A histidine sits on a loop between strands of our target, the DUF4279 domain-containing protein of Chitinophaga caseinilytica, and its backbone hydrogen-bonds to the backbone of the binder. The rest of the site lies mostly on strands, where aromatic side chains mingle with charged ones. Our binder is a helical miniprotein of 65 residues. None of these designs has been made or assayed, so every structure and binding effect is a computed prediction.

Target sequence: MDKVSIALKYSKFSDSIEDISNELVLVPTDSNVKGERYSLKSHDGRIEKQYQYNYWEYRFVIETDVWIQTIANSFVDEVVEPRKEQLKRIASNGQLEFFISAELYGMANPGFHFEKETIALLAYIGAEIDIDLYNFTAKG

Starting binder: MTEEEGLQPASIAQIRELEALVPQVADPRLRARLQRKHLLGEFFKTMSIAQYAIDAIRREIAASR

The two are predicted to dock like this:
Amino acid sequence: MDKVSIALKYSKFSDSIEDISNELVLVPTDSNVKGERYSLKSHDGRIEKQYQYNYWEYRFVIETDVWIQTIANSFVDEVVEPRKEQLKRIASNGQLEFFISAELYGMANPGFHFEKETIALLAYIGAEIDIDLYNFTAKG
Amino acid sequence: MTEEEGLQPASIAQIRELEALVPQVADPRLRARLQRKHLLGEFFKTMSIAQYAIDAIRREIAASR
């Protein structure tokens, strides 16, 4: 099965995390407060760092054999479209991304497809699209 | 790297390698995108992801020379 993440990622804003969450009526799955120190856990130790900007995300993660397009379309229909006016408002004050990450272990090249309506919605909101693709299907 | 090892968070060496590589990307739009991913920890989720990103960025730098 492949591992797929779909997310809204919002960064470089000056409002509080709470204000963003209340505006969108979403509990963020992760958030960073600019200037806070944190300890980044690595495989072999820890690195002390400081968040460089405010960050807010709402991320859905699934291990699946379902086409990425199906999962992304559901996220658009259920999360993005209902909040388009709220997202448009916050996008003017920071950097907003519609994010897809795919770690491919099983499915051979599922592709990515965006309907005209999805493209128009994201453009209206002022969101960028970001896609990470990790092809781990190679057999050594 | 074993499959189990590859699922561990990125190593310190991998994190520092990415930190050194991203500024060397010539295309300013791509560089900004990669820097954002680095600052947000997207490349550090696992050792496999980090190594994949390192290899891809190295190829990009080499191709643009």
């Amino acid at each position: 099965m492949d591992k797929v993440s779909i997310a809204l990622k919002y960064s470089k804003f000056s409002d509080s995390i709470e204000d963003i969450s209340n505006e969108l009526v979403l509990v963020p799955t992760d958030s960073n407060v600019k200037g806070e120190r944190y300890s980044l856990k690595s495989h072999d130790g820890r690195i002390e760092k400081q968040y460089q900007y405010n960050y807010w995300e709402y991320r859905f993660v699934i291990e699946t054999d379902v086409w990425i397009q199906t999962i992304a379309n559901s996220f658009v229909d259920e999360v993005v479209e209902p909040r388009k006016e709220q997202l448009k408002r916050i996008a003017s004050n920071g950097q907003l991304e519609f994010f897809i990450s795919a770690e491919l272990y099983g499915m051979a090249n599922p592709g990515f497809h965006f309907e005209k309506e999805t493209i128009a919605l994201l453009a209206y909101i002022g969101a960028e699209i970001d896609i990470d693709l990790y092809n781990f299907t190679a057999k050594g | 790297m074993t499959e189990e090892e590859g699922l561990q968070p990125a190593s310190i060496a991998q994190i520092r390698e990415l930190e050194a590589l991203v500024p060397q990307v010539a295309d300013p739009r791509l560089r900004a995108r990669l820097q954002r991913k680095h600052l947000l920890g997207e490349f550090f989720k696992t050792m496999s992801i980090a190594q994949y990103a390192i290899d891809a960025i190295r190829r990009e730098i080499a191709a643009s020379r």

At the outset, binder P9 and A10 make the backbone bonds to that histidine, target H43. The binder's second helix rests against target I47, its third brings R33 and K37 to target D130 and D132, and its fourth lies on target Y134 and F136. Each design is compared with the working design, meaning the best so far. Mutations always refer to the binder.

We begin with Y52W, in the fourth helix, and predicted binding is essentially unchanged. The tyrosine lies against target Y134, N135 and F136 and hydrogen-bonds to the N135 backbone. Tryptophan loses N135 but keeps both aromatic neighbors, which suggests that ring packing matters more than the bond. The working design keeps tyrosine.

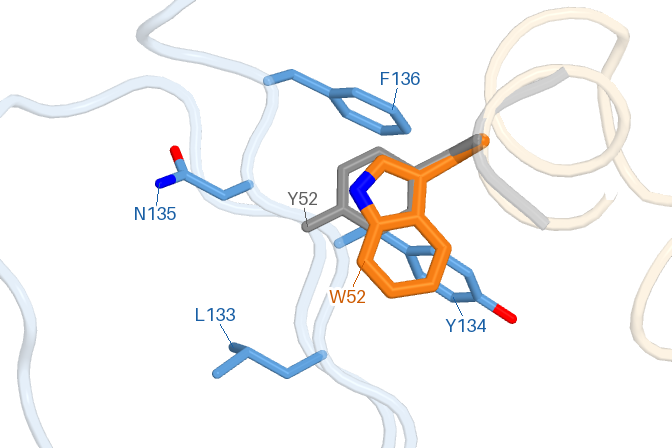
Y52W beside target Y134, N135 and F136, with the old side chain in gray, the new one in orange and target residues in blue. The close-ups each come from a single predicted structure, whose polar contacts are dashed; some don't hold up in repeat predictions, and the text doesn't count them.

E42W, in the loop after the third helix, is predicted to bind more weakly. The glutamate forms salt bridges with target K9 and R59 and touches F99, though it also lies near the acidic E57 and D132. Tryptophan packs against R59 and F99 but cannot pair charges. The lost bridges apparently outweigh any relief from repulsion, and E42 stays.

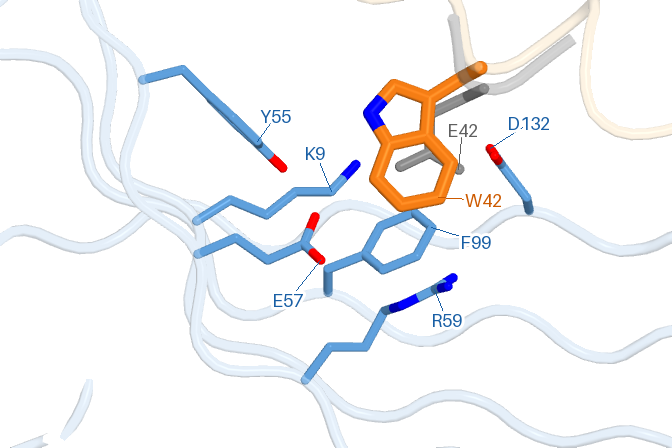
E42W among target K9, E57, R59, F99 and D132.

Making L40A and F43L together is predicted to be harmless, though it brings no gain and is not kept. Binder L40, in the third helix, leans on target Y53 and Y55, whereas alanine only grazes K9. In the following loop, leucine gives up the phenylalanine's faint contact with target Y134. Neither original side chain seems to contribute much.

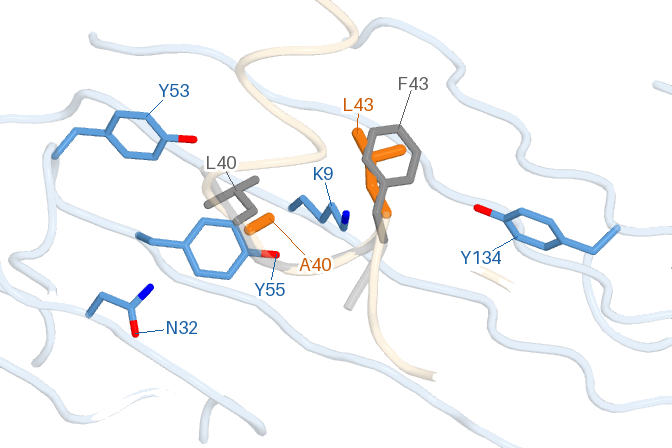
L40A and F43L with target K9, Y53, Y55 and Y134.

The design with the loop mutations Q8E and G41N scores above the working design. Position 8 rests on target H43 as either residue. Glycine 41 has no lasting contact, while asparagine hydrogen-bonds to target Y38 and packs against target L40. That added contact is the likelier explanation, although neither mutation is tried alone. Both are carried forward.

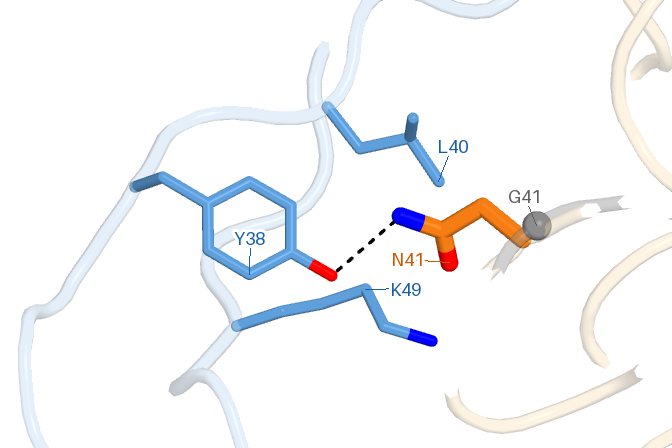
G41N near target Y38, L40 and K49.

With R36K, in the third helix, predicted binding stays about level. Arginine bridges to target E97 and touches Q95, but sits near the like charge of K12. Lysine preserves the bridge and hydrogen-bonds to target S11 and Q95. Either positive side chain appears to serve, and the arginine remains.

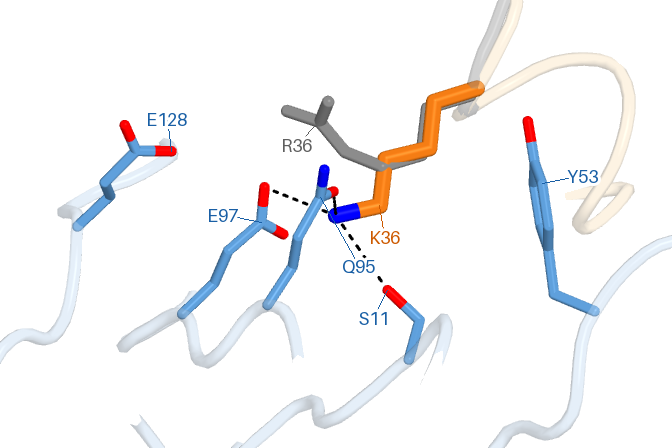
R36K with target S11, Q95 and E97.

Combining I12R, R36W and I49V gives a poorer predicted binder. In the second helix, arginine 12 reproduces the isoleucine's contacts with target D44, G45 and I47. In the fourth, valine 49 holds on to target E103 and Y134 and adds F136. Tryptophan 36 trades the E97 bridge for packing on target S11, K12 and Y53, while binder R33 shifts from I131 and D132 toward E97. The disturbed charge network is a plausible cause, but we cannot separate the mutations, and all are dropped.

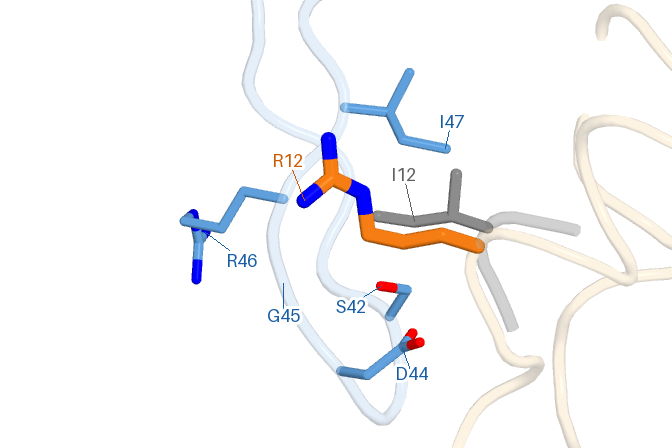
I12R beside target D44, G45 and I47.

Next comes L40E, which is predicted to be helpful. In the working design the leucine touches only target Y55. Glutamate packs against both Y53 and Y55, hydrogen-bonds to Y53 and forms a salt bridge with target K9. Notice that an aromatic patch can also offer polar partners. Since alanine was tolerated here, the gain probably comes from satisfying those partners. E40 joins the working design.

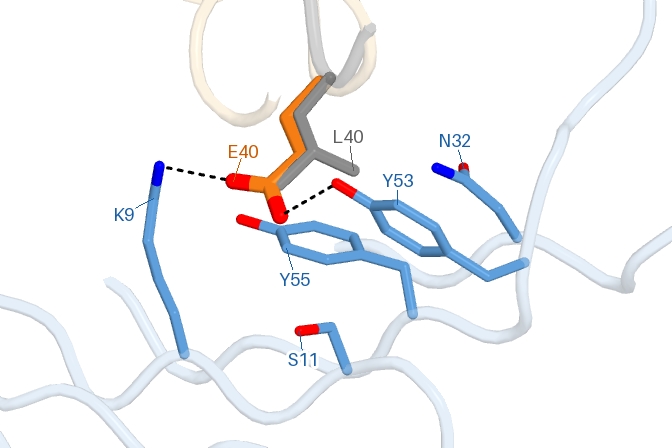
L40E with target K9, Y53 and Y55.

I12V with F44E is predicted to be very harmful. Valine 12 keeps the backbone bond to target D44 but no longer reaches G45. In the loop, phenylalanine 44 covers target L40, whereas glutamate lies against target K41 without forming a salt bridge. Binder R36 also loses Q95 and E97. Reduced hydrophobic packing and the lost bridge may both contribute, and neither mutation is kept.

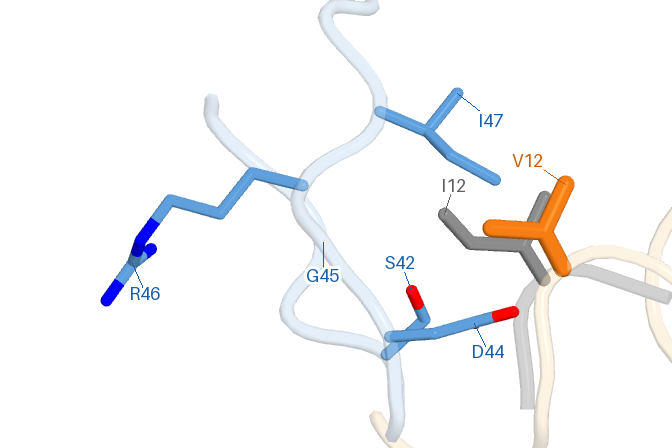
I12V beside target D44, G45 and I47.

For L39A with N41R, predicted binding is about the same. Shortening position 39, in the third helix, gives up target Q52 but retains Y53. Arginine 41 exchanges the hydrogen bond to target Y38 for one to N32, adds a salt bridge to D30 and packs on Y38 and L40. Extra contacts evidently need not bring a net gain, and the working design stands.

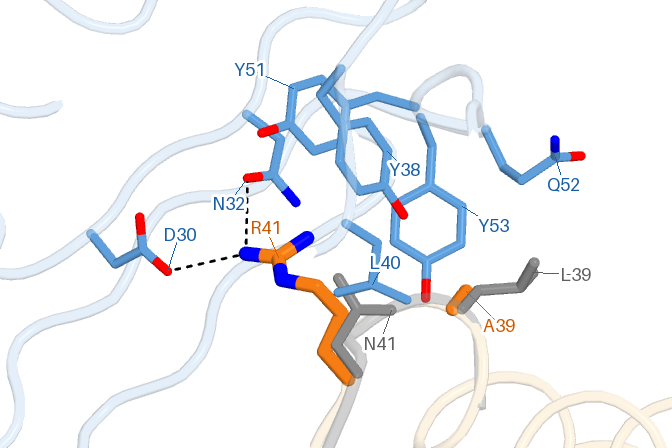
N41R and L39A with target D30, N32, Y38, L40, Q52 and Y53.

M1W, H38V and S48N together make a better predicted binder. Position 1 has no stable target contact before or after. In the third helix, valine 38 gives up the histidine's slight touch on target K49, and in the fourth, asparagine 48 rests on target F136 as serine did. Elsewhere, binder E8 now hydrogen-bonds to target H43, while binder F44 and I49 lose some packing. These contacts do not clearly explain the gain. All three mutations are carried forward.

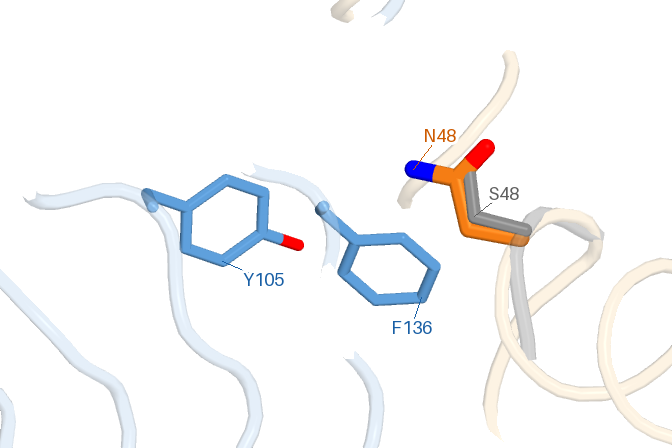
S48N near target Y105 and F136.

The pair L39D and R59A is predicted to be harmless. Aspartate lies against target Q52 and Y53 just as leucine does. Binder R59, in the fourth helix, makes no steady contact with the target, and neither does alanine. With so little altered and nothing gained, the pair is set aside.

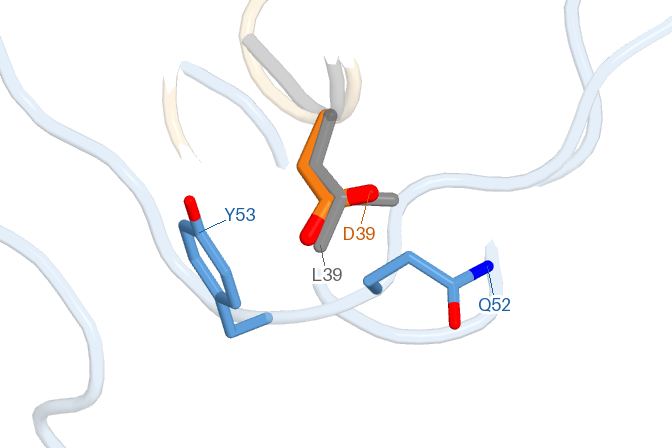
L39D beside target Q52 and Y53.

With E8Y and I49H, predicted binding is reduced. Tyrosine 8 packs on target H43 in place of the glutamate's hydrogen bond. Histidine 49 keeps the isoleucine's packing on target E103 and Y134, reaches F136 and hydrogen-bonds to E103. The lost bond or the cost of burying a polar ring could be responsible, but the contacts do not settle it. We retain E8 and I49.

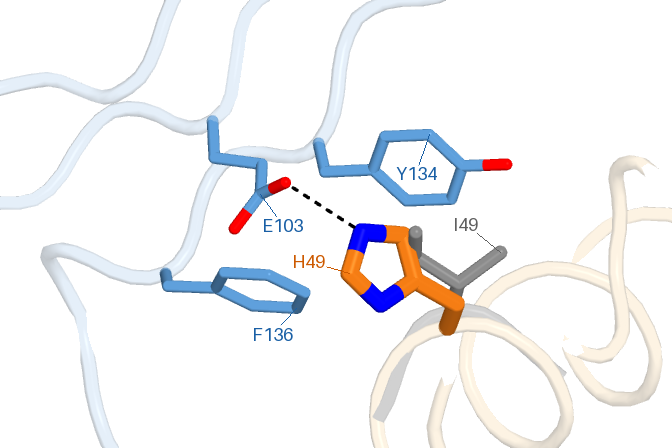
I49H with target E103, Y134 and F136.

R36A, E40D and E42G together score far below the working design. Alanine 36 loses the bridges to target E97 and E128. Aspartate 40, a carbon shorter than glutamate, only brushes target K9, Y53 and Y55, and glycine 42 has no lasting contact. Target K9 and R59 are thus left without their bridges, and binder R33 again leaves D132. The combined loss of charge pairs probably explains the fall, and the design is discarded.

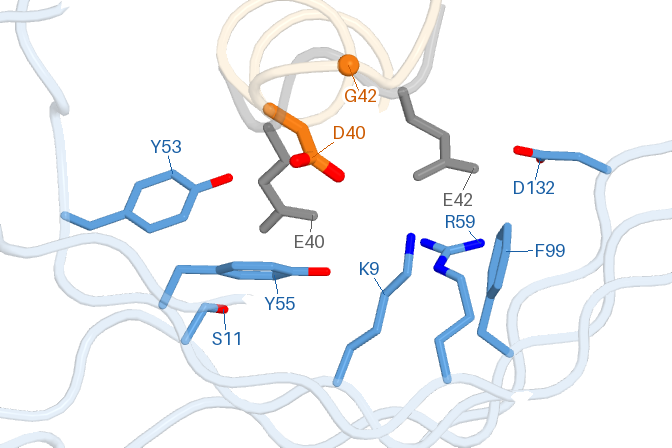
E40D and E42G with target K9, Y53, Y55, R59 and F99.

L39V leaves predicted binding much as it was. The smaller, branched valine touches target Q52 and Y53 as leucine does, so this contact seems to demand no particular shape. Leucine stays.

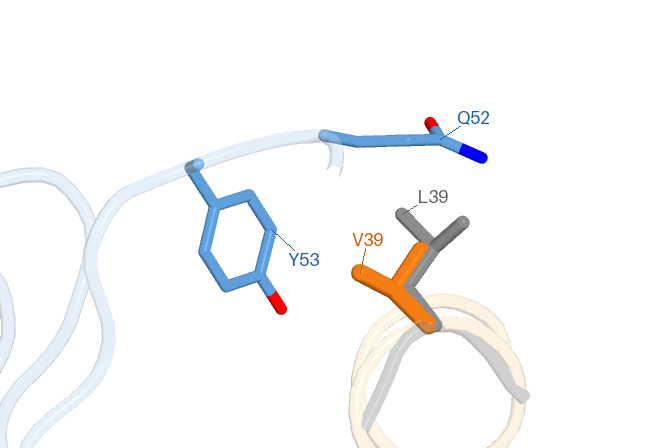
L39V beside target Q52 and Y53.

A design carrying the loop mutations A10I and F43Y is predicted to bind far more weakly. Isoleucine 10 keeps the backbone bond to target H43, and tyrosine 43 merely skims target D132 and Y134. Along the third helix, however, binder R36, K37 and L39 lose packing on target Q95, D132 and Y53, respectively. The added bulk may unseat that helix, though the local contacts explain little. Both mutations are rejected.

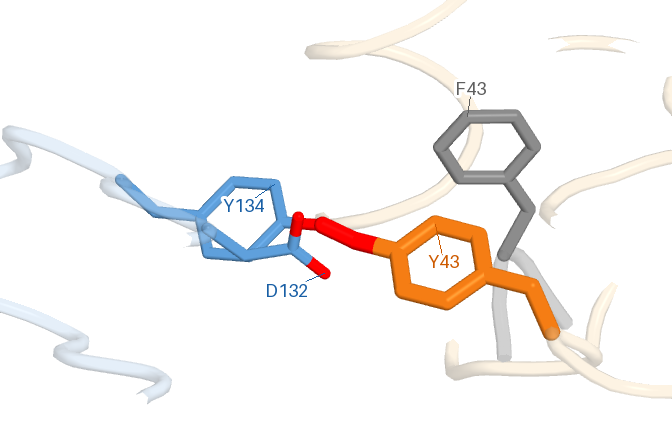
F43Y near target D132 and Y134.

E42F is predicted to be harmful. Phenylalanine spreads across target F99, S101, D132 and Y134, but forfeits the bridges to target K9 and R59. As with tryptophan, aromatic packing seems a poor substitute for a negative charge between these basic residues. The glutamate is kept.

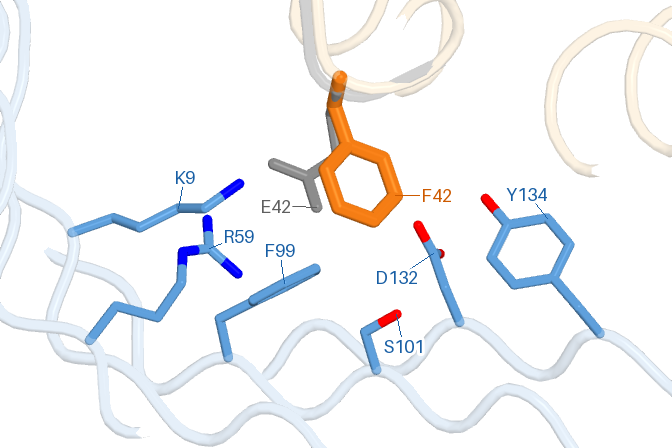
E42F among target K9, R59, F99, S101, D132 and Y134.

L39D on its own scores about level with the working design. Aspartate again preserves the contacts with target Q52 and Y53. This position therefore appears to accept a charge as readily as a hydrophobic group, and the working design is unchanged.

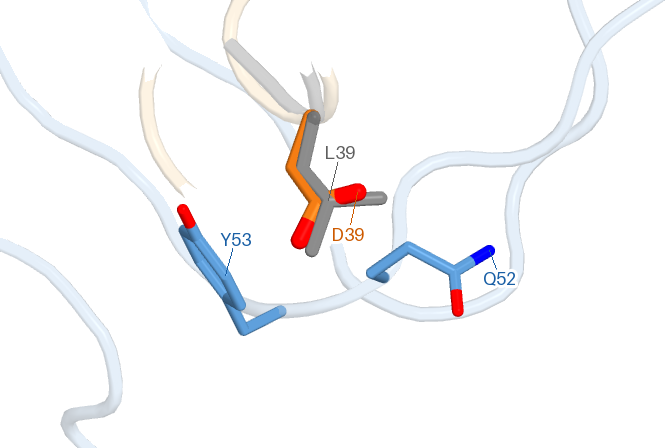
L39D as a single mutation, with target Q52 and Y53.

When E40L is paired with I49Y, predicted binding is greatly reduced. Leucine 40 still packs on target Y53 and Y55 but loses the K9 bridge and the Y53 hydrogen bond. Tyrosine 49 bonds to target E103 and reaches F136, while binder I12, K37 and E42 lose some packing. Undoing the helpful L40E probably accounts for part of the drop, and the larger ring may add to it. Neither is adopted.

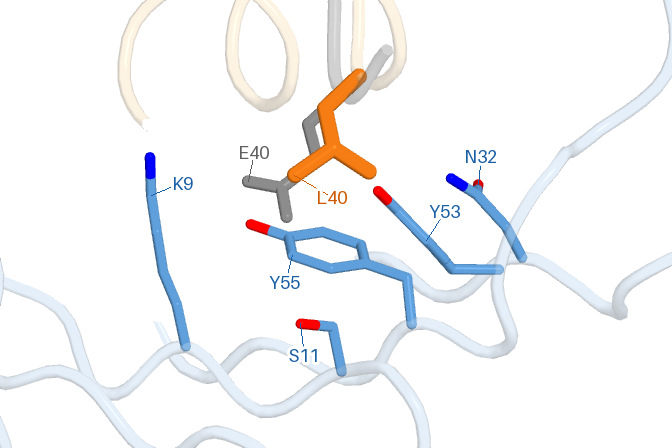
E40L with target K9, Y53 and Y55.

The best design overall carries M1W, Q8E, H38V, L40E, G41N and S48N. It is predicted to bind much more tightly than the starting binder, and its interface is modelled with confidence.

Final binder: WTEEEGLEPASIAQIRELEALVPQVADPRLRARLQRKVLENEFFKTMNIAQYAIDAIRREIAASR

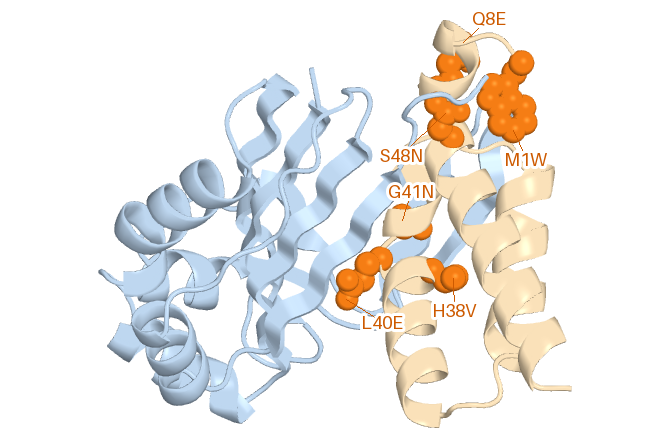
The final complex, with the target in pale blue, the binder in pale orange and side chains that differ from the start as orange spheres.

What does this target want? Above all, the predictions favor matched charges at the right reach. Binder positions 40 and 42 do best as glutamates, the first serving target K9 and Y53, the second K9 and R59. Position 36 suits arginine or lysine, facing target E97. Binder R33 and K37 pair with target D130 and D132 in the final model, although they are never mutated.

Around this charged center, the favored design keeps the backbone bonds from binder P9 and A10 to target H43, isoleucine at 12 against target I47, and isoleucine at 49 against target Y134. An aromatic ring at 52 covers target Y134 and F136, and a polar side chain at 41 reaches toward target Y38. Position 39 is permissive.

The predictions most clearly disfavor aromatic residues at 42, and they argue against stripping the charge pairs at 36, 40 and 42 together. Designs with rings at 49, an acid at 44, or added bulk at 10 and 43 also fare poorly, but those mutations appear only in combinations, so they warrant caution more than a firm rule.